# Reading substitutions in a minibinder against a Roseivirga protein

The target is a Fibrobacter succinogenes major paralogous domain-containing protein from Roseivirga, possibly just one domain of it.

Target sequence: MKIRQILFALAFITPLMTLPIKGFFNSPEEFVMLSPEVNNNWTAGDDWVDWRNGMTYSTQEFEGVVWMTANFMGNSKQMSYKEAEIAAPEGWRIPTIEEWNKLLEKTGFSSDPNRVIPDDYYLFKFESEGYHDPLMGKIGVNQVGFFWTKSSDNEIGNYISIPNRELSYKHGKISSIAKMAVRYVKD

Starting minibinder, 94 residues: EDEDLKNMTREELKEVEKDVDVEKFKKYLKQLNGGHMEDMLKIIRKVIKENPDMEPEDIVNDAYDEAEEEGVPVYLTKRTLLRIVLGLKEIEKE

A model of the two together, with the target as the first chain:
């Protein structure tokens, strides 16, 4: 019990400040995050662990596809399209535009001003991180979320953009060397 | 915003103008489609077309005003809009 509690309790909120008293507890033995085996017996809806860096992602199944409910947190939060394809953990992929459309409709993104906001809206975080434009630099930070969608052109990437505090979205195309967030799905 | 353009020195304005690479900008525009960026580009092109002799700084200010009136979200700085205006006008010279 000792080693595992330290790793999960300390990782973020108190990594630094309070736990010298407890010393180093938990959990190199249970700290299998450097091995694919950390996800043995994983099922959709469980947190998924990226064994390559120890990041943990909440997941949600929707219409036969499992979603990370937050943006990927690799070495860079924003990546070119090709970097995002390569960074995908084994078994995960960039969502299609259609998959994004279905998720956004399910979570209340619609032109109907009288819509009821579904509970599922609160499970997903549509972060407004902006993106890095190859000519213009940082764009839309804290104003618009940008998310890669599956693209087949080597030079042009498809994306969805979601303005902060709006239940609206747009599709777009831009140079594939732009750097933006990605959120993976698993079949 | 207004302060960004008002606070720019003549040297800073010349550096923005110098950074415009027409061929790079043409390629960028060919790859861009849809999204909130295209909404702003349409407004900027309209202002340029309707005001062929207007100074770039004034085009930027009018584009901001028109975007606000039309309810188009403006998430680009005035310096970024100025780069776009200068690039579009250089393309027109060709």
């Amino acid at each position: 019990m000792k080693i595992r509690q330290i790793l999960f309790a300390l990782a973020f909120i108190t990594p630094l400040m309070t736990l010298p008293i407890k010393g180093f507890f938990n959990s190199p033995e249970e700290f299998v995050m450097l091995s694919p085996e950390v996800n043995n017996n994983w099922t959709a809806g469980d947190d998924w662990v990226d064994w390559r860096n120890g990041m943990t992602y909440s997941t949600q199944e929707f219409e036969g596809v499992v979603w990370m409910t937050a943006n990927f947190m690799g070495n860079s939060k924003q990546m070119s399209y090709k970097e995002a394809e390569i960074a995908a953990p084994e078994g995960w992929r960039i969502p299609t535009i259609e998959e994004w459309n279905k998720l956004l409709e399910k979570t209340g993104f619609s032109s109907d001003p009288n819509r009821v906001i579904p509970d599922d809206y609160y499970l997903f975080k549509f972060e407004s991180e902006g993106y890095h434009d190859p000519l213009m630099g940082k764009i839309g930070v804290n104003q618009v979320g940008f998310f890669w969608t599956k693209s087949s052109d080597n030079e042009i990437g498809n994306y969805i953009s979601i303005p902060n505090r709006e239940l609206s979205y747009k599709h777009g195309k831009i140079s594939s060397i732009a750097k933006m967030a990605v959120r993976y799905v698993k079949d | 915003e207004d302060e960004d353009l008002k606070n720019m020195t003549r040297e800073e304005l010349k550096e923005v103008e110098k950074d415009v690479d027409v061929e790079k900008f043409k390629k960028y525009l060919k790859q861009l489609n849809g999204g909130h960026m295209e909404d702003m580009l349409k407004i900027i092109r309209k202002v340029i077309k309707e005001n062929p002799d207007m100074e770039p700084e004034d085009i930027v200010n009018d584009a901001y005003d028109e975007a606000e009136e039309e309810g188009v979200p403006v998430y680009l700085t005035k310096r970024t809009l100025l780069r776009i205006v200068l690039g579009l006008k250089e393309i027109e010279k060709e």

The site on the target combines a loop, carrying D133 and the hydrophobic L135, M136 and I139, with strands that present V144, I156 and the stretch from K170 to S175. In the starting binder, F25 and Y28 of helix 2 and T80, R83 and I84 of helix 5 meet that loop. Binder residues 31 to 36 run along the strands, and Y75 lies by target Q143 and V144.

All structures and outcomes here are computed predictions, untested by experiment. Each mutant is made from the best design so far and compared with it.

## 1. L32->V + N33->E

Is L32->V + N33->E an upgrade? Yes, a predicted upgrade, and both substitutions are carried forward.

In this binder loop, L32 rests against target I174, whereas the shorter valine only grazes K173 and I174. E33 keeps the asparagine's backbone hydrogen bond and packing with target K173 and adds a salt bridge to it. Binder H36 loses touch with target S161 and P163. The new charge pair may help, but neither substitution can be credited alone.

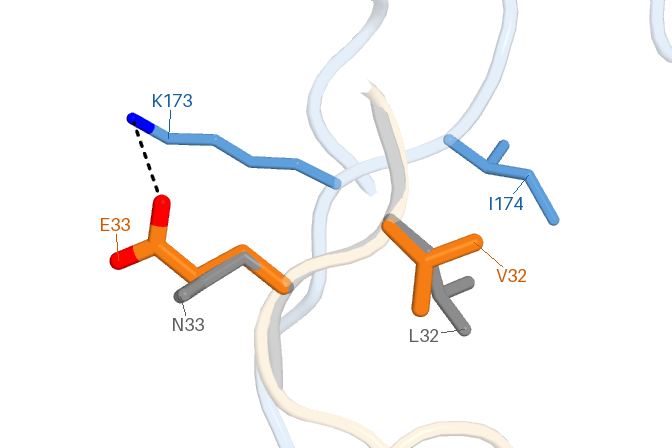
L32->V + N33->E beside target K173 and I174, with old side chains gray, new ones orange and target residues blue. These views use one predicted model apiece and draw its polar contacts as dashes; some don't hold up in repeat predictions, and the text doesn't count them.

## 2. Y75->R

Does Y75->R raise, lower or preserve binding to the target? It is predicted to lower it sharply.

Y75, in a binder loop, lies against target G140, Q143 and V144. With arginine, the binder cannot be placed reliably, so its new contacts are unknown. A flexible, charged side chain is probably a poor replacement for a ring on this uncharged patch.

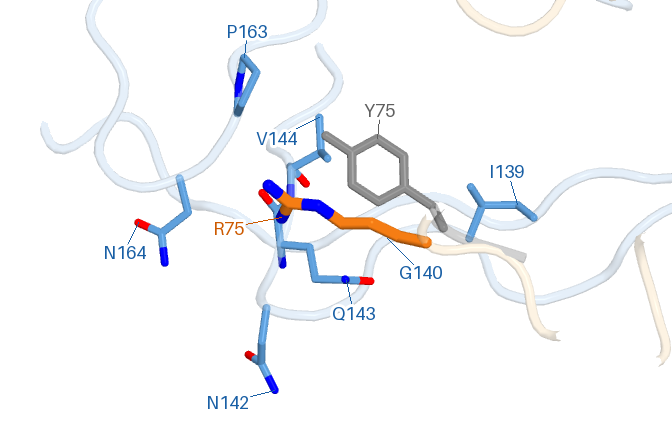
Y75->R overlaid on the earlier design's pose, near target I139, G140, Q143 and V144.

## 3. E33->W

What's the binding outcome of E33->W? A large predicted reduction.

Tryptophan retains the backbone hydrogen bond and packing with target K173 but cannot form the salt bridge. Binder K27 also loses a salt bridge with target E155, while H36 regains target P163. Lost charge pairing may contribute, as may the difficulty of fitting a bulky ring into this loop.

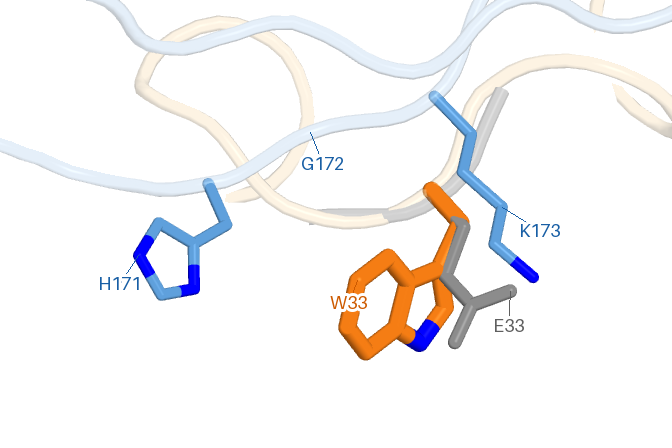
E33->W beside target H171, G172 and K173.

## 4. Q31->D

Is Q31->D expected to be affinity-enhancing or affinity-reducing? It is expected to be neither, so Q31 stays.

At the end of helix 2, glutamine and aspartate both sit against target I156 and S175. Binder H36 picks up contacts with target S161 and P163, to no net benefit. The position seems to tolerate a shorter, charged side chain that keeps the same packing.

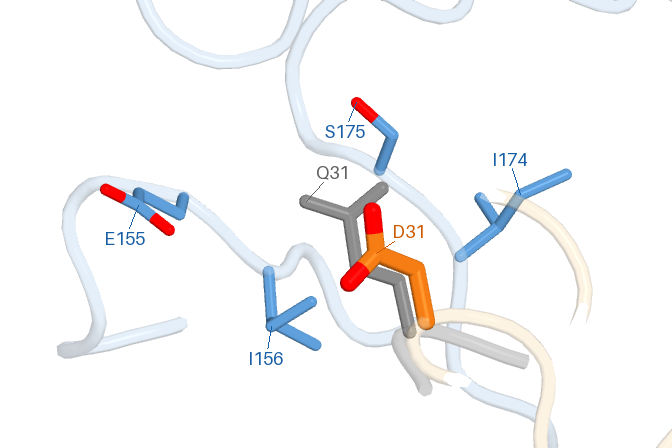
Q31->D among target E155, I156, I174 and S175.

## 5. R83->K

Should R83->K be considered a downgrade from the best design so far? No, it is a predicted upgrade, and K83 is carried forward.

From helix 5, arginine donates a hydrogen bond to the backbone of target L135, a residue that lysine only brushes in this model. Elsewhere, binder Y75 gains target I139 and F146, and H36 gains P163, while F25 loses M136 and K27 loses its salt bridge. The local contacts do not explain the gain, although the slimmer lysine tip may let the binder settle differently.

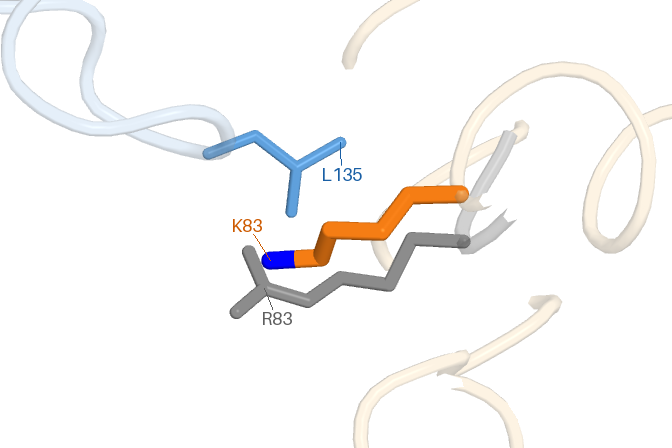
R83->K next to target L135.

## 6. E33->Y + H36->L

Is E33->Y + H36->L an upgrade? No, it is modelled as a severe downgrade.

Beforehand, E33 pairs with target K173, and H36 in helix 3 hydrogen bonds to target S161 while touching P163 and K170. The mutant has no dependable bound arrangement. It gives up both a negative charge and a polar ring, and although tyrosine recalls the earlier tryptophan at 33, the blame cannot be divided.

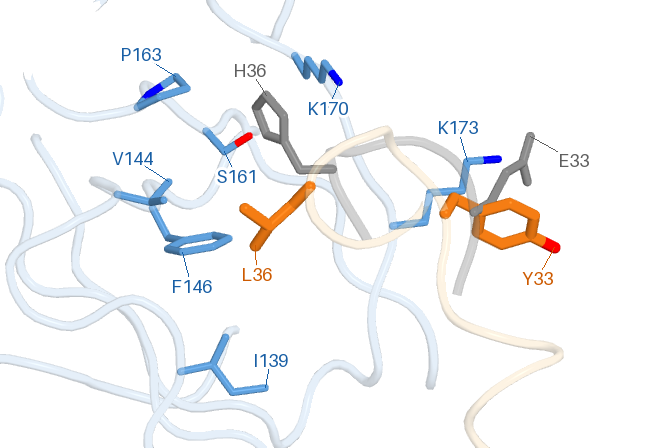
E33->Y + H36->L with target residues including F146, S161, P163, K170 and K173.

## 7. F25->L

Does F25->L raise, lower or preserve binding? It lowers predicted binding greatly.

F25 in helix 2 presses against target L135, which leucine hardly reaches. A new contact between binder Y28 and target M136 does not compensate. Both side chains are hydrophobic, so the likely difference is reach or shape, leucine being shorter and branched.

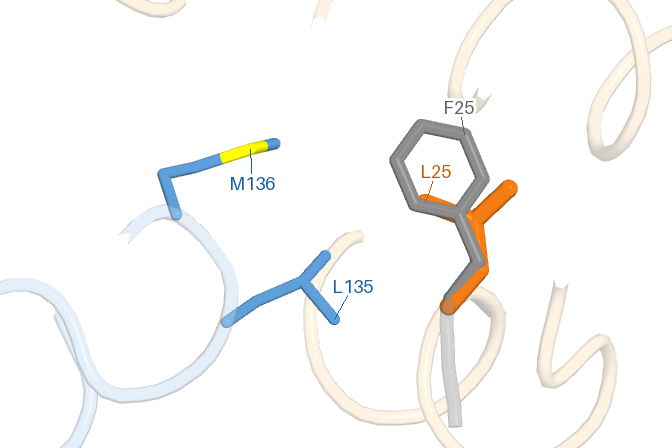
F25->L facing target L135 and M136.

## 8. Y28->K

What's the binding outcome of Y28->K? A steep computed reduction.

Y28 does two jobs from helix 2: it hydrogen bonds to target D133 and lies across D133, P134 and L135. Lysine could in principle pair with the aspartate, but no trustworthy complex emerges. A complementary charge apparently cannot replace the ring's broad surface against this loop.

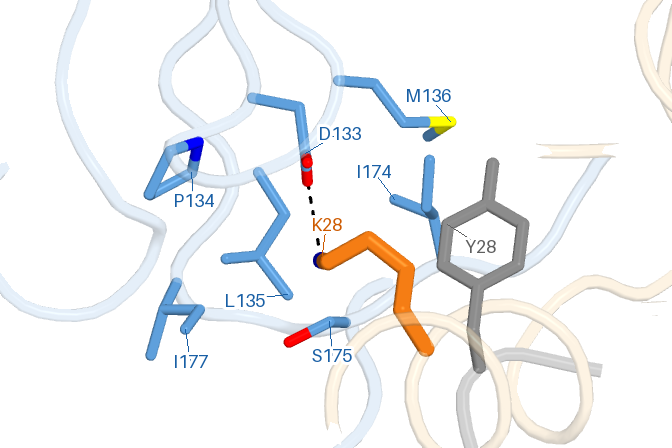
Y28->K near target D133, P134, L135 and M136.

## 9. G34->E

Is G34->E expected to enhance or reduce affinity? It is expected to reduce it.

This loop glycine skims target Y159, H171 and G172, and glutamate makes similarly faint contact with H171, G172 and K173. Next door, however, binder E33 loses its backbone hydrogen bond, packing and salt bridge with K173. Gains at binder K27, Y28 and Q31 do not offset this. Glycine probably permits a loop shape that keeps its neighbor against the strand.

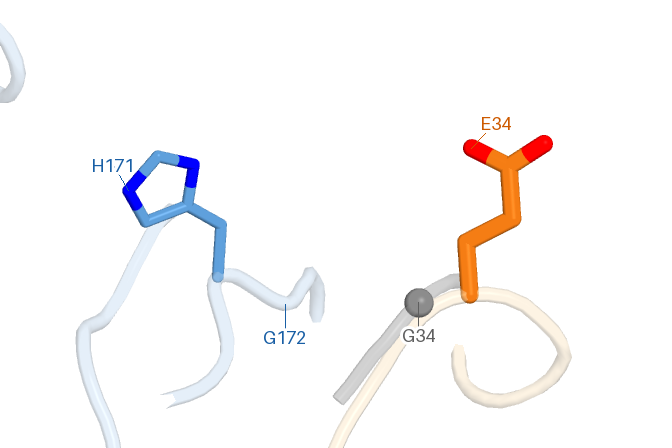
G34->E alongside target H171 and G172.

## 10. T80->Q

Should T80->Q count as a downgrade from the best design so far? No, it is computed to be an upgrade, and Q80 is carried forward.

T80 in helix 5 leans on target M136. Glutamine keeps that contact and adds hydrogen bonds to the backbone of M136 and K138, so its longer reach and amide tip plausibly account for the gain.

Other contacts shift too. Binder K27 regains target E155, Q31 forms a backbone hydrogen bond with target I174, and H36 trades packing against target P163 and K170 for a hydrogen bond to Y131. Binder Y75 leaves target I139.

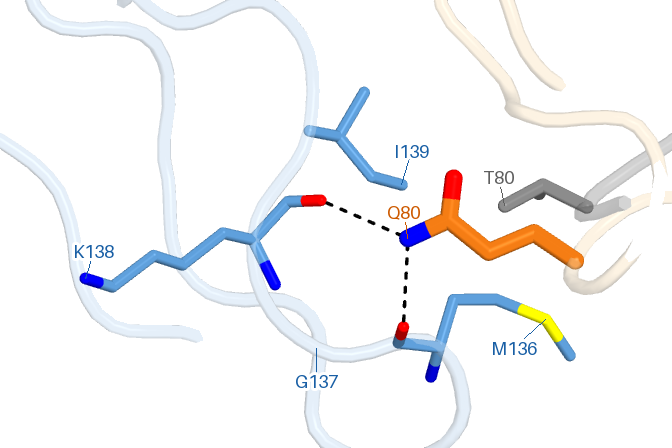
T80->Q beside target M136, G137, K138 and I139.

## 11. Y75->S

Is Y75->S an upgrade? No, a predicted downgrade.

Tyrosine covers target Q143 and V144, while serine makes only a backbone-to-backbone hydrogen bond with G140. Binder F25 and P73 gain packing, but Q31 loses its bond to target I174 and H36 leaves I139. The new hydrogen bond seems to be worth less than the surface the ring covers.

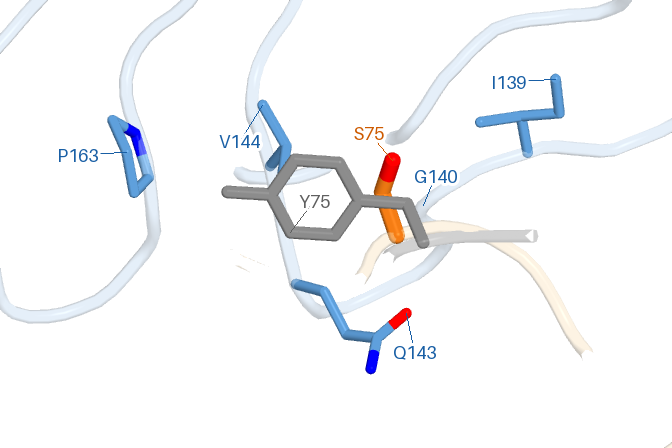
Y75->S near target I139, G140, Q143, V144 and P163.

## 12. Q80->F

Does Q80->F raise, lower or preserve binding? It lowers modelled binding by a wide margin.

Phenylalanine nestles against target M136 and I139, but its ring cannot make glutamine's hydrogen bonds to the loop backbone. Binder K27 also loses target E155, and H36 shifts from target Y131 to P163 and K170. Despite its hydrophobic neighbors, position 80 appears to suit a slender hydrogen-bonding group better than a bulky ring.

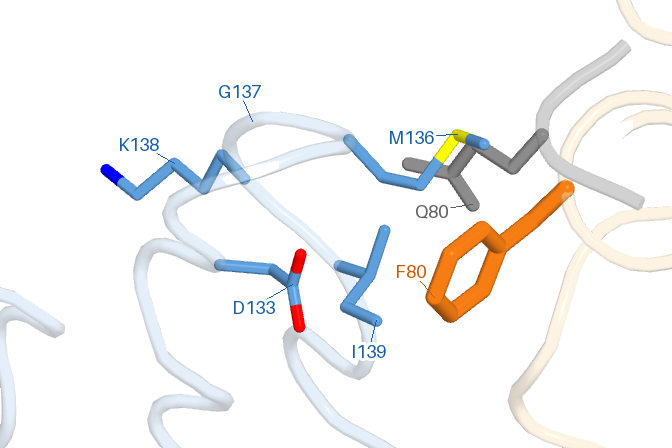
Q80->F with target D133, M136, G137, K138 and I139.

## 13. Y75->A

What's the binding outcome of Y75->A? A predicted reduction.

Like serine, alanine exchanges packing against target Q143 and V144 for a backbone hydrogen bond with G140, and contacts at binder K27, Q31 and H36 are lost or rearranged. Since a polar and a nonpolar small residue both fall short, the missing ring is the likely common cause.

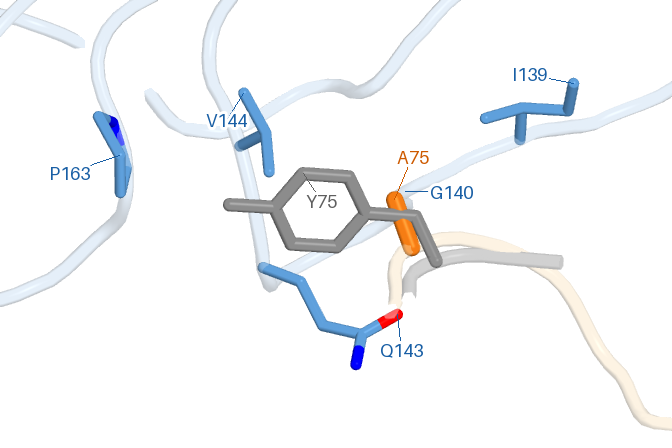
Y75->A near target I139, G140, Q143, V144 and P163.

## 14. K83->I

Is K83->I expected to be affinity-enhancing or affinity-reducing? Neither is expected, and K83 stays.

In the best design so far, K83 hydrogen bonds to the backbone of target L135 and rests on M136. Isoleucine keeps only the M136 contact. This suggests that neither the hydrogen bond nor the positive charge is essential here.

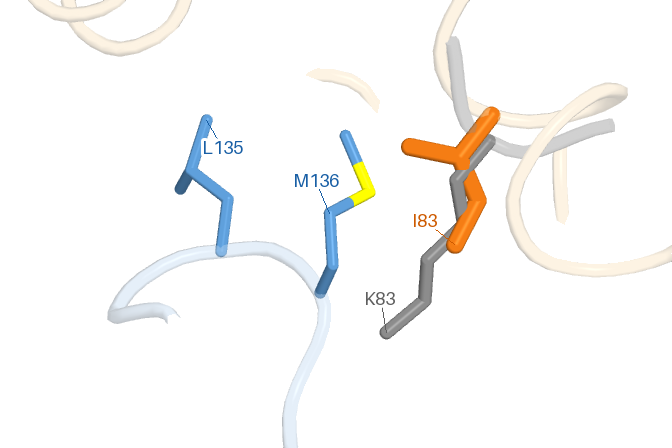
K83->I next to target L135 and M136.

## 15. F25->M

Should F25->M be considered a downgrade from the best design so far? No, the prediction is essentially a lateral move, and F25 stays.

Methionine maintains the packing against target L135, though binder Q31 loses its backbone bond with target I174. Read alongside the leucine mutant, this suggests that position 25 needs a hydrophobic side chain able to reach L135, whether or not it is aromatic.

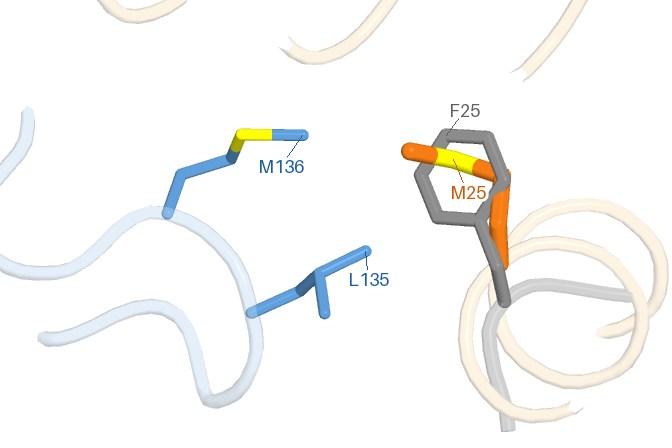
F25->M facing target L135 and M136.

## 16. I84->E

Is I84->E an upgrade? No, it is a major predicted downgrade.

I84 in helix 5 makes hydrophobic contact with target M136, which glutamate scarcely touches. Binder Y28 gains M136 but loses its hydrogen bond to target D133 and its contact with P134, and the K27 salt bridge disappears. A carboxylate beside methionine probably sheds water without finding a partner, unsettling the hold on the loop.

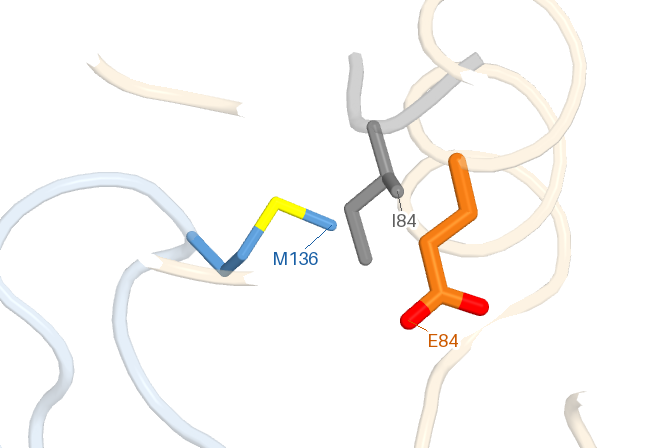
I84->E beside target M136.

## 17. K24->Y + G35->V

Does K24->Y + G35->V raise, lower or preserve binding? It is predicted to lower it drastically.

In helix 2, tyrosine turns lysine's glancing contact with target L135 into proper packing. In the binder loop, G35 lightly touches target Y159, K170, H171 and G172, whereas valine holds no stable contact. Binder H36 gains a hydrogen bond to target Y159, but E33 loses its salt bridge, Q31 its bond to I174 and Y28 its contact with P134. A branched residue distorting the loop is a plausible cause, though neither substitution is tested alone.

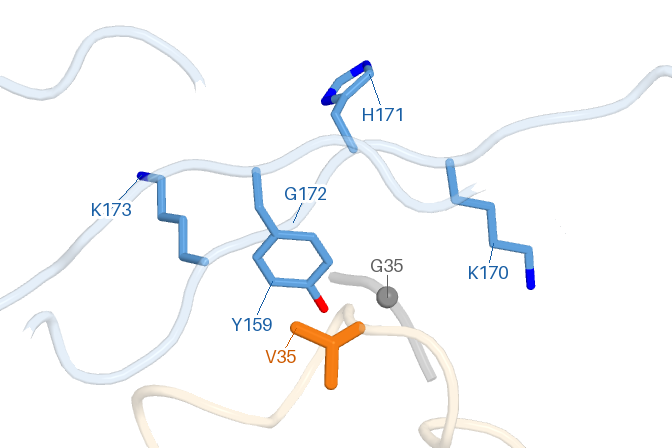
G35->V alongside target Y159, K170, H171, G172 and K173.

## 18. V32->L + E33->D

What's the binding outcome of V32->L + E33->D? No meaningful shift is predicted, so V32 and E33 stay.

Leucine restores fuller contact with target I174. The shorter aspartate keeps the backbone hydrogen bond and packing with target K173 but loses the salt bridge, and binder Q31 loses its bond to I174. Better packing may offset these losses, or each change may simply matter little.

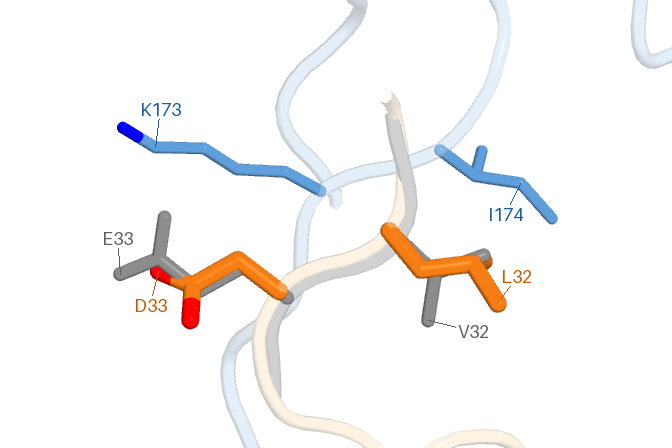
V32->L + E33->D beside target K173 and I174.

## The best design and what the target wants

The best design overall is mutant 10, which carries L32->V + N33->E + T80->Q + R83->K. It is predicted to be far better than the start, and its interface is modelled with confidence.

Its sequence: EDEDLKNMTREELKEVEKDVDVEKFKKYLKQVEGGHMEDMLKIIRKVIKENPDMEPEDIVNDAYDEAEEEGVPVYLTKRQLLKIVLGLKEIEKE

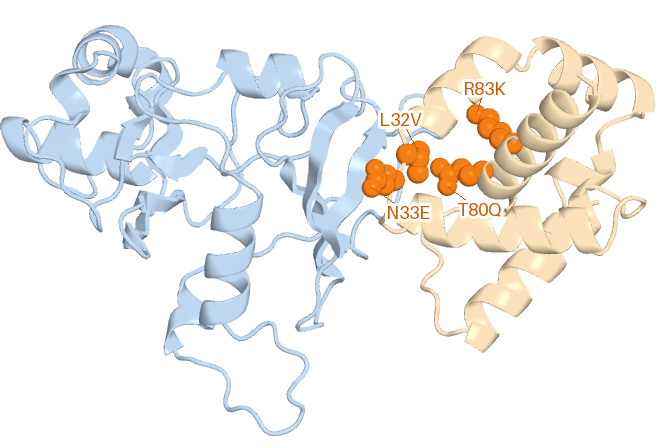
The whole final complex, with the target pale blue, the binder pale orange and the side chains that differ from the start as orange spheres.

The predictions favor a binder that surrounds target L135 and M136 with hydrophobic side chains while hydrogen bonding to the same loop. That means phenylalanine or methionine at binder position 25, tyrosine at 28 to engage target D133 as well, isoleucine at 84, and glutamine at 80 to reach the backbone. At 83, lysine fares better than arginine, and isoleucine does about as well as lysine.

Along the target's strands, they favor tyrosine at binder position 75, by Q143 and V144, and a loop that pairs its backbone with K173. An acidic residue at 33 suits that loop, either glutamate with V32 or aspartate with L32, and position 31 accepts glutamine or aspartate. Glycine is preferred at 34 and probably at 35, while the importance of H36 on its own is unresolved.

They disfavor aromatic bulk at 33 or 80, leucine at 25, small residues at 75, and the charged replacements tried at 28, 34, 75 and 84.